User: The target is the DNA mimic protein DMP19 C-terminal domain-containing protein from Arachnia propionica.

Target sequence: MLVDHIVVSRESIRNSDVYAVIESNISVVNYLLEEGAEPGELSPDALGSYYVDYYLAEVMNGGISQFMFNCSGDHQVLDHITYALPLLGATGHAGLFSEVRARWDAMDAEEKRVFFDGGLFNSPDPFEGISDRVYELNGSEDLIELNSAFIRNHPNLEVIRLKRLEAHLAGIIRTIPDLAARLAERERLAEENKPRYARIIDVICEEYGMELVRITAGDPGFIHEDEERVAWHFLTDHGHYSMVDMGERAVVFDDDGDEIAVVDIARVPAG

Starting minibinder: MKIIAVSDDGDYPGLAILVLTKESAERHLTSKQKEQAVEALIIIAKSRGNDKIVEELEKIDPKDIKLAEYIQKIEEA

Here is the predicted structure of the unmutated complex.
């Protein structure tokens, strides 16, 4: 165990914004994970706070379907949330999340494949009705208030002045004996697990000798050949483009919306 | 109308998406999510040829954005 307790900044504790302490834990967890810590090496209660806020932010923005798409249905992520909601005293949310998991577990492999291939934009939503209940319940079981209180009252809370926090965390990371090898393996796995739209964009950039800067937006209301398709926008060293996934080909558009290329993507696996 | 903002700087390491609708855009968004949302609106408005909306959005401080209003404007354009 690299860190067996919750770490937040002193400034976050003293901030009048109830969310500040949650945000401080998120920043600490993100730093540790990004720098090479494994989830199993961190406090389960720090990760519980982290993933509950992730769940809340995702659901409040794009519903349970956005949450599930972004976490890739990862059972470890789901388990952290199941673990934490009762600890926060969020028993209503725990019940709703159990229902979310039951609906997810009832989907077979083909339904899940369709969901990840573009089911986020399907009608109907596989979690329809539950997201609205989360919104209403959060009015009385406020997850931000509960999560903040959970951190503030935690028996294993460490409070560190912000100016010393990064050095403290860097010291923890330096104790990882195989860090360089660990980070290399993570990069390999991240590349292996890219979403389909990102793999298609990599193929396009490779075909035309472009360097991808970043993927920027998606427009699921874009009309191509009389059908709504997601137009994925991306920035390169040659300019800004978009593409639509037609299955075995991708149609590429310039930043004025004019079609400029068709790229063979048959080799890209279904996501 | 749905709009997708893509983030490489969200609450998780790696790529993440934000699905924005007129209904969901008035809910809680972090300051970073608001920035990503405004950028996505600009990109989509530009690709759809709505230069007037692009000009309006480029002048707005993201923290002051009325996302639902602009999602509706892009939908109606």
């Amino acid at each position: 165990m690299l860190v067996d307790h919750i770490v937040v900044s002193r400034e976050s504790i003293r901030n009048s914004d109830v969310y500040a302490v949650i945000e401080s834990n998120i920043s600490v967890v993100n730093y540790l994970l990004e720098e090479g810590a494994e989830p199993g090496e961190l406090s389960p209660d720090a990760l519980g706070s982290y993933y509950v806020d992730y769940y809340l932010a995702e659901v409040m923005n794009g519903g349970i379907s956005q949450f599930m798409f972004n976490c890739s249905g990862d059972h470890q992520v789901l388990d952290h949330i199941t673990y934490a909601l009762p600890l926060l005293g969020a028993t209503g949310h725990a019940g709703l999340f159990s229902e979310v998991r039951a609906r997810w577990d009832a989907m077979d492999a083909e339904e899940k494949r369709v969901f990840f291939d573009g089911g986020l934009f399907n009608s109907p939503d596989p979690f329809e009705g539950i997201s609205d209940r989360v919104y209403e319940l959060n009015g009385s079981e406020d997850l931000i208030e509960l999560n903040s209180a959970f951190i503030r009252n935690h028996p294993n809370l460490e409070v560190i002045r912000l100016k010393r926090l990064e050095a403290h965390l860097a010291g923890i990371i330096r104790t990882i004996p195989d860090l360089a090898a660990r980070l290399a393996e993570r990069e390999r796995l991240a590349e292996e697990n890219k979403p389909r739209y990102a793999r298609i964009i990599d193929v396009i950039c490779e075909e035309y000798g472009m360097e991808l800067v970043r993927i920027t937006a998606g427009d699921p209301g874009f009309i191509h050949e009389d059908e709504e398709r997601v137009a994925w926008h991306f920035l390169t060293d040659h300019g800004h483009y978009s593409m639509v996934d037609m299955g075995e080909r991708a149609v590429v558009f310039d930043d004025d919306g004019d079609e400029i290329a068709v790229v063979d993507i048959a080799r890209v696996p279904a996501g | 109308m749905k709009i997708i903002a893509v983030s490489d700087d969200g609450d998780y390491p790696g790529l993440a998406i934000l699905v924005l609708t007129k209904e969901s855009a008035e809910r809680h968004l972090t300051s970073k999510q608001k920035e990503q949302a405004v950028e996505a609106l600009i990109i989509i408005a530009k690709s759809r040829g709505n230069d007037k909306i692009v000009e309006e959005l480029e002048k707005i401080d993201p923290k002051d954005i009325k996302l639902a209003e602009y999602i509706q404007k892009i939908e109606e354009a």

Expert: Every structure and binding outcome here is computed rather than measured.

User: The first design changes the binder's K to F at position 2, I to H at 3 and V to S at 19. K2 and I3 graze target P220, while V19 lies against target Q66 and L120, its backbone hydrogen-bonding to N61 and Q66.

Expert: It is predicted to bind worse. H3 meets target F121 and P220, but F2 is unengaged and S19 only brushes N61. The binder shifts and its I4 loses a backbone bond to target G218, so weakened strand pairing may contribute.

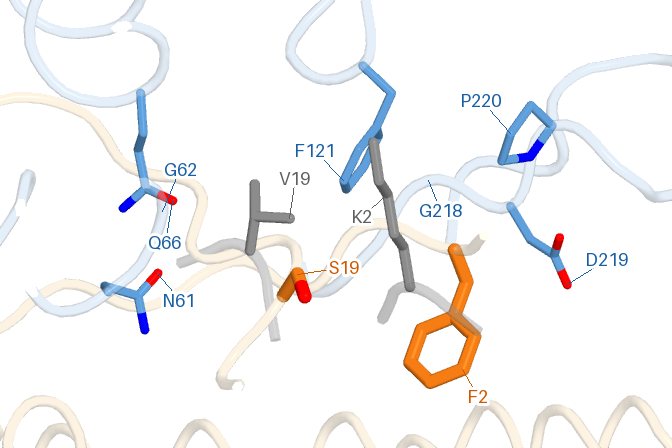
V19S and K2F near target N61, Q66 and P220, with old side chains gray, new ones orange and target residues blue. Dashes in these pictures mark polar contacts in a single prediction; only those that persist from model to model count as bonds in the text.

User: What about M to E at position 1 and A to E at 40? M1 skims target D219, and A40 skims A217.

Expert: This comes out behind in the prediction. E40 hydrogen-bonds to target T216, but E1 sits near the like-charged E228, and binder I4 loses target G218, P220 and W232. Repulsion and lost packing probably outweigh the new bond.

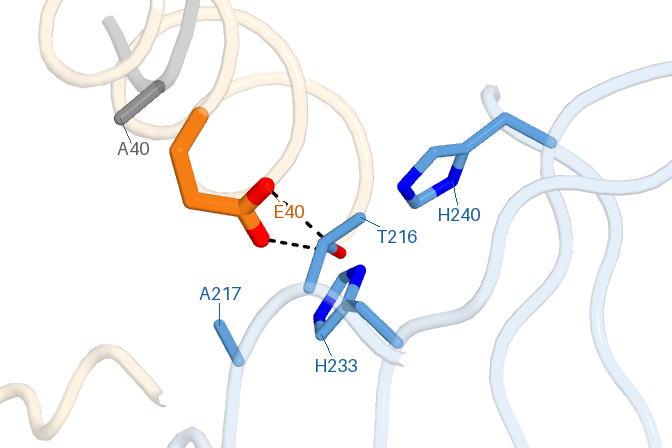
A40E with target T216, A217, H233 and H240.

User: Next is I to L at position 3 and L to N at 18. I3 lightly contacts target G218 and P220; L18 rests against N61.

Expert: Predicted binding is about unchanged, so the baseline stays. L3 still grazes target G218, and N18 meets F69 as the binder shifts. That contact may offset packing lost at target T216.

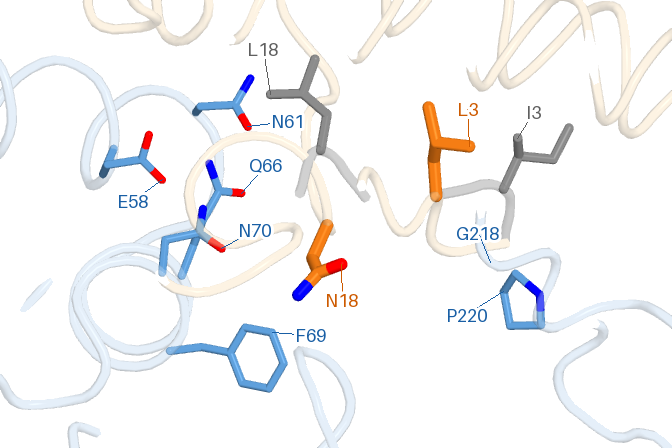
L18N and I3L with target N61, F69, G218 and P220.

User: And D to E at position 8 with Y to K at 12? D8 has no lasting partner, while Y12 nestles against target Y50, Y51, Y54 and V77.

Expert: A large predicted gain makes this the baseline. K12 keeps target Y54 and forms a salt bridge with E58, while E8 just reaches V213, R214 and I215. Binder R27 also bonds to the backbone of target M60. The new polar contacts may help, but neither mutation can take sole credit.

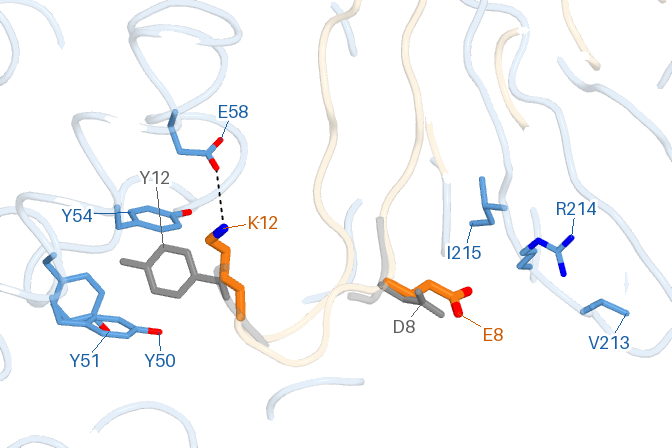
Y12K and D8E with target Y54, E58 and R214.

User: Now take A to L at position 16, L to H at 18 and I to R at 43. A16 brushes target N70, L18 contacts N61, and I43 sits against T216, H233 and H240.

Expert: The design is expected to be a much weaker binder. R43 pairs with target D255 but gives up T216; L16 finds no partner, and H18 only skims N61. The binder moves, separating its V6 from target W232. The salt bridge apparently cannot repay the disturbed packing.

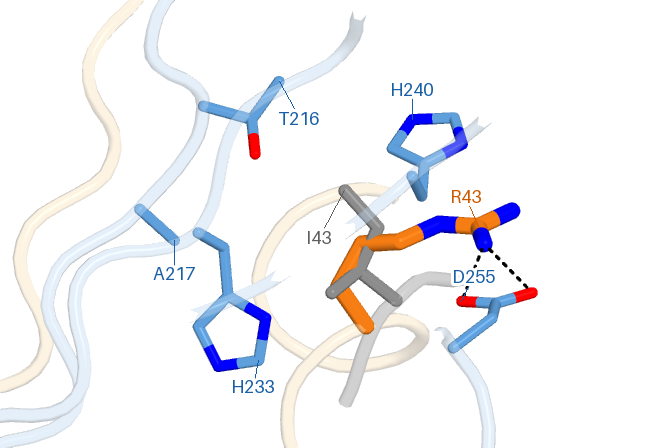
I43R with target T216, H233, H240 and D255.

User: What of K to Y at position 12, I to G at 60 and K to D at 66? K12 contacts target Y54 and E58; the other two lack regular contacts.

Expert: It comes out ahead in the prediction and becomes the baseline. G60 and D66 stay off the interface. Y12 now lies against target I26, Y50, D53 and Y54, hydrogen-bonding to D53 and the backbones of Y50 and Y54. This differs from its starting placement, so tyrosine's value may depend on how the loop is seated, and the distant mutations could contribute.

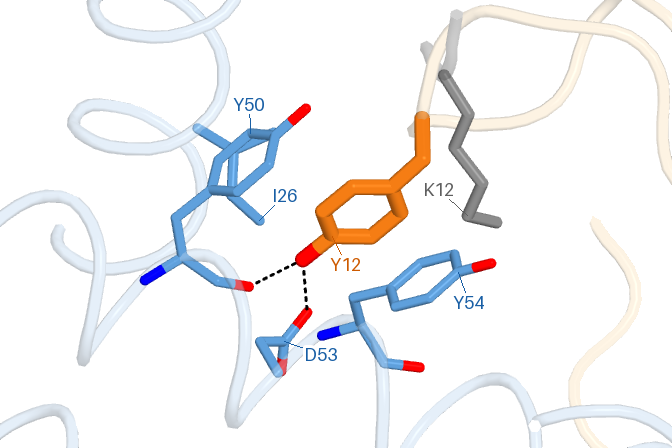
K12Y with target I26, Y50, D53 and Y54, the old binder overlaid on the new pose.

User: How about D to E at position 11 and E to R at 39? D11's backbone bonds to target N30, and E39 forms a salt bridge with R214.

Expert: The predicted loss is large. E11 keeps the backbone bond but approaches the acidic target residues E23 and D53, while R39 has no partner. Both changes look electrostatically unfavorable, even though binder E8 takes up pairing with target R214.

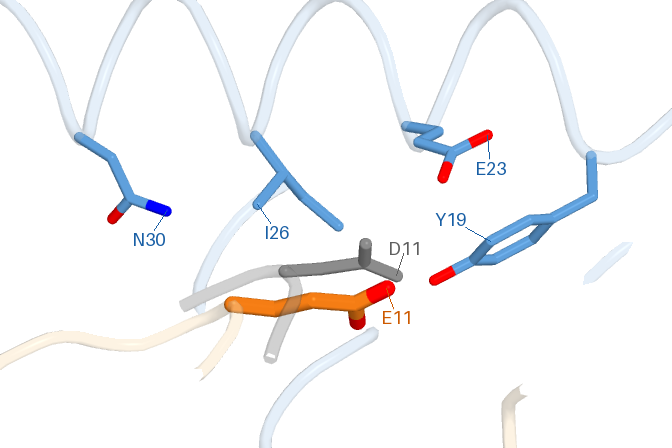
D11E with target E23, I26 and N30.

User: Then Y to I at position 12 and I to V at 17? Y12 occupies the target site around Y50 and Y54. I17 contacts F69, F121, Y197 and W232, with a backbone bond to N70.

Expert: Together they are predicted to impair binding greatly. I12 disengages, and V17 keeps target F69, W232 and N70 but loses F121 and Y197. The smaller side chains probably underfill both sites, and isoleucine lacks tyrosine's hydrogen-bonding hydroxyl.

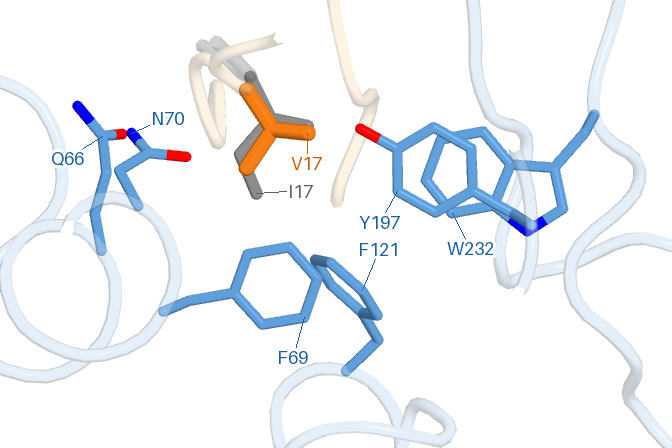
I17V with target F69, F121, Y197 and W232.

User: Consider L to F at position 15 and A to I at 40. L15 leans on target P195 and Y197; A40 grazes T216 and A217.

Expert: This falls far behind in the prediction. I40 makes fuller contact with target T216 and A217, but F15 loses its hold, and binder I4 leaves target W232. The site by P195 may need leucine's shape more than general hydrophobicity.

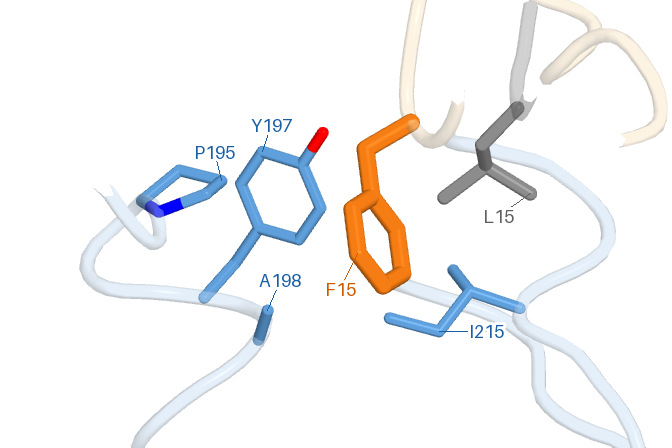
L15F with target P195, Y197 and I215.

User: What about I to E at position 4, E to K at 8 and L to I at 15? I4 contacts target F121, G218, P220 and W232 and pairs with G218's backbone. E8 is free, and L15 touches P195 and Y197.

Expert: It is predicted to bind far worse. E4 retains only target F121, K8 stays free, and I15 merely brushes N70. The binder shifts, and its V6 loses a backbone bond to target T216. A charge in this nonpolar patch plausibly unsettles the strand, though it is not tested alone.

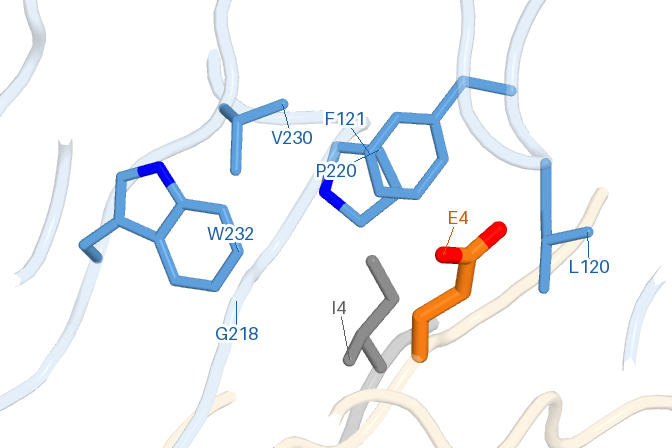
I4E with target F121, G218, P220 and W232.

User: Next come I to R at position 17 and V to T at 19. I17 sits among target F69, F121, Y197 and W232, and V19's backbone bonds to Q66.

Expert: A much weaker binder is expected. R17 keeps target F69 and hydrogen-bonds to N70 and Y197, while T19 bonds to N61 and Q66. But the binder moves, and position 17 loses F121 and W232. Polar bonds seem a poor substitute for filling this aromatic site.

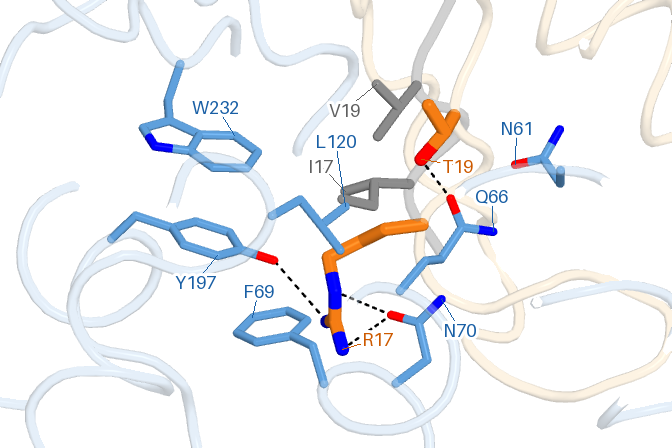
I17R and V19T with target Q66, F69, N70, Y197 and W232.

User: And L to F at position 20 with D to E at 61? Neither binder residue consistently touches the target.

Expert: The pair is predicted to improve binding and is carried forward as the baseline. F20 just reaches target N61, and E61 stays unengaged. Binder L18 regains target N61, and R27 bonds to the backbones of M60 and N61. The mutations' own contacts explain little, so the effect may be indirect.

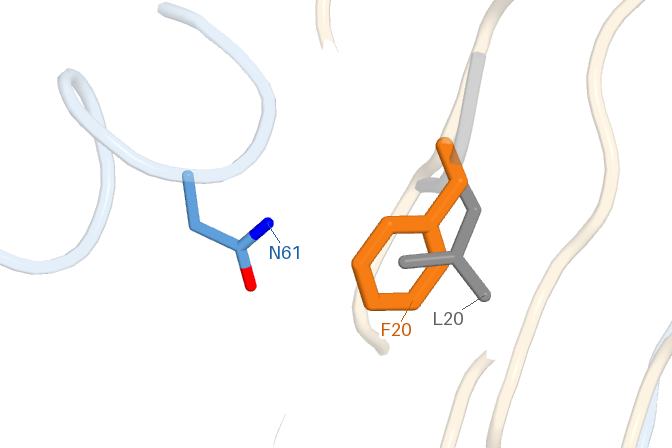
L20F with target N61.

User: What happens with L to V at position 18 and E to D at 39? L18 rests on target N61, and E39 pairs with R214.

Expert: The result is a large predicted loss. V18 still contacts target N61, but D39 loses the salt bridge, presumably because it is too short. Binder R27 also loses its bonds to target M60 and N61, so either mutation could matter.

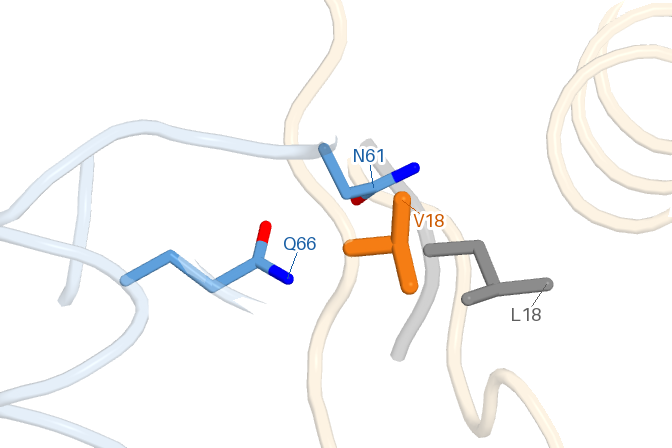
L18V with target N61 and Q66.

User: Take V to I at position 6, Y to K at 12 and L to N at 15. V6 contacts target I215, T216, A217 and W232 and pairs with T216's backbone. Y12 engages I26, Y50, D53 and Y54, and L15 touches P195.

Expert: It comes out far behind in the prediction. The binder shifts: I6 keeps only target I215, K12 pairs with D74, and N15 grazes Y197. Lysine at 12 accompanied a predicted gain earlier, so context or the changes at 6 and 15 probably matter here.

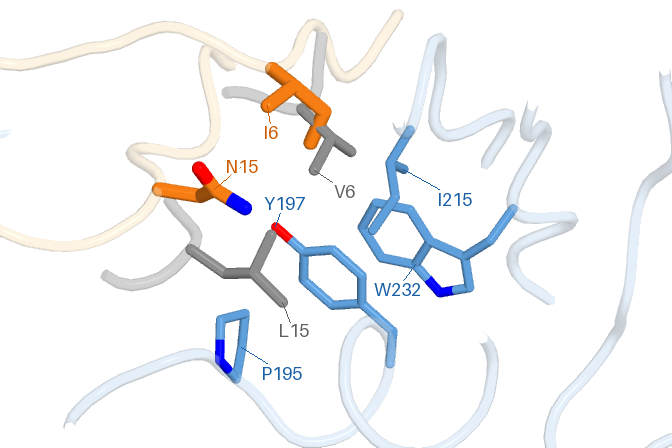
V6I and L15N with target P195, Y197, I215 and W232, the old binder overlaid on the new pose.

User: How about P to E at position 13 and L to E at 15? P13 lies against target N30, and L15 against P195.

Expert: This is predicted to bind much worse. Neither glutamate holds the target, and the binder adopts a different pose. Losing proline's rigidity and leucine's packing may unseat the loop.

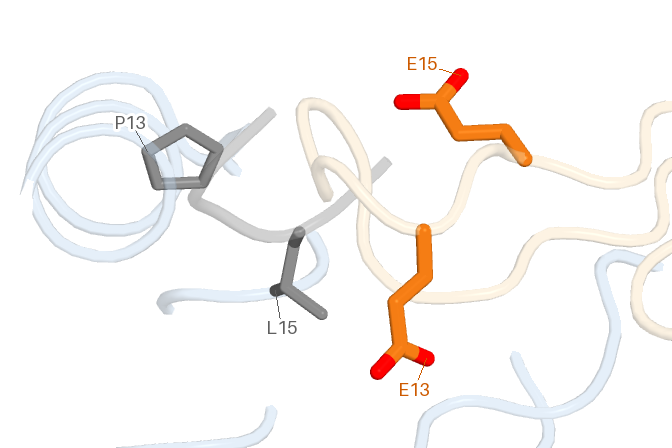
P13E and L15E, the old binder overlaid on the new pose, with no target residue close enough to draw.

User: And P to E at position 13, L to I at 18 and R to K at 48? P13 touches target N30 and L18 touches N61, while R48 pairs with D219 and bonds to G221's backbone.

Expert: The prediction shows a large loss. E13 and I18 disengage, and K48 keeps only the salt bridge. As the binder shifts, its D11 loses target N30 and its Y12 loses I26. That again suggests proline supports the loop, although it is never changed alone.

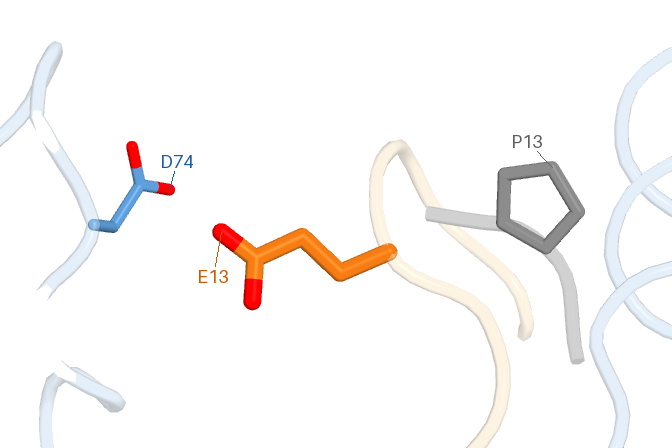
P13E with target D74, the old binder overlaid on the new pose.

User: Which design is best overall, and what does this target want?

Expert: The best keeps E8, F20, G60, E61 and D66, with Y12 restored. Its modelled interface is confident, and it is predicted to bind far better than the start.

Final sequence: MKIIAVSEDGDYPGLAILVFTKESAERHLTSKQKEQAVEALIIIAKSRGNDKIVEELEKGEPKDIDLAEYIQKIEEA

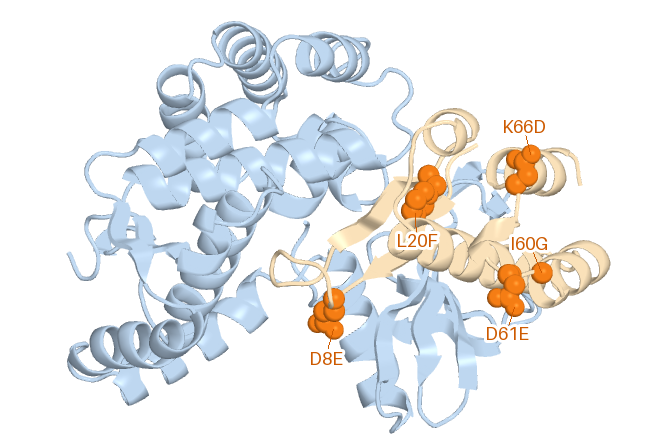
The final complex, with the target pale blue, the binder pale orange and side chains that differ from the start as orange spheres.

The predictions favor a binder strand paired with target T216 and G218, with nonpolar I4 and V6 against W232, and isoleucine at 17 among target F69, Y197 and W232. In the binder's loop, they favor Y12 bonded to target D53, proline at 13 against N30 and leucine at 15 against P195. Binder L18, V19 and R27 hold the target's M60, N61 and Q66.

On the binder's helix, they favor nonpolar I43 against target H233 and H240, full-length glutamate at 39 for R214, lysine at 46 for D255 and arginine at 48 for D219 and G221. Because the mutations come in groups, these preferences are inferences. The predictions disfavor charges in the nonpolar sites, added acids near target acids, and even conservative swaps that sacrifice packing or a salt bridge.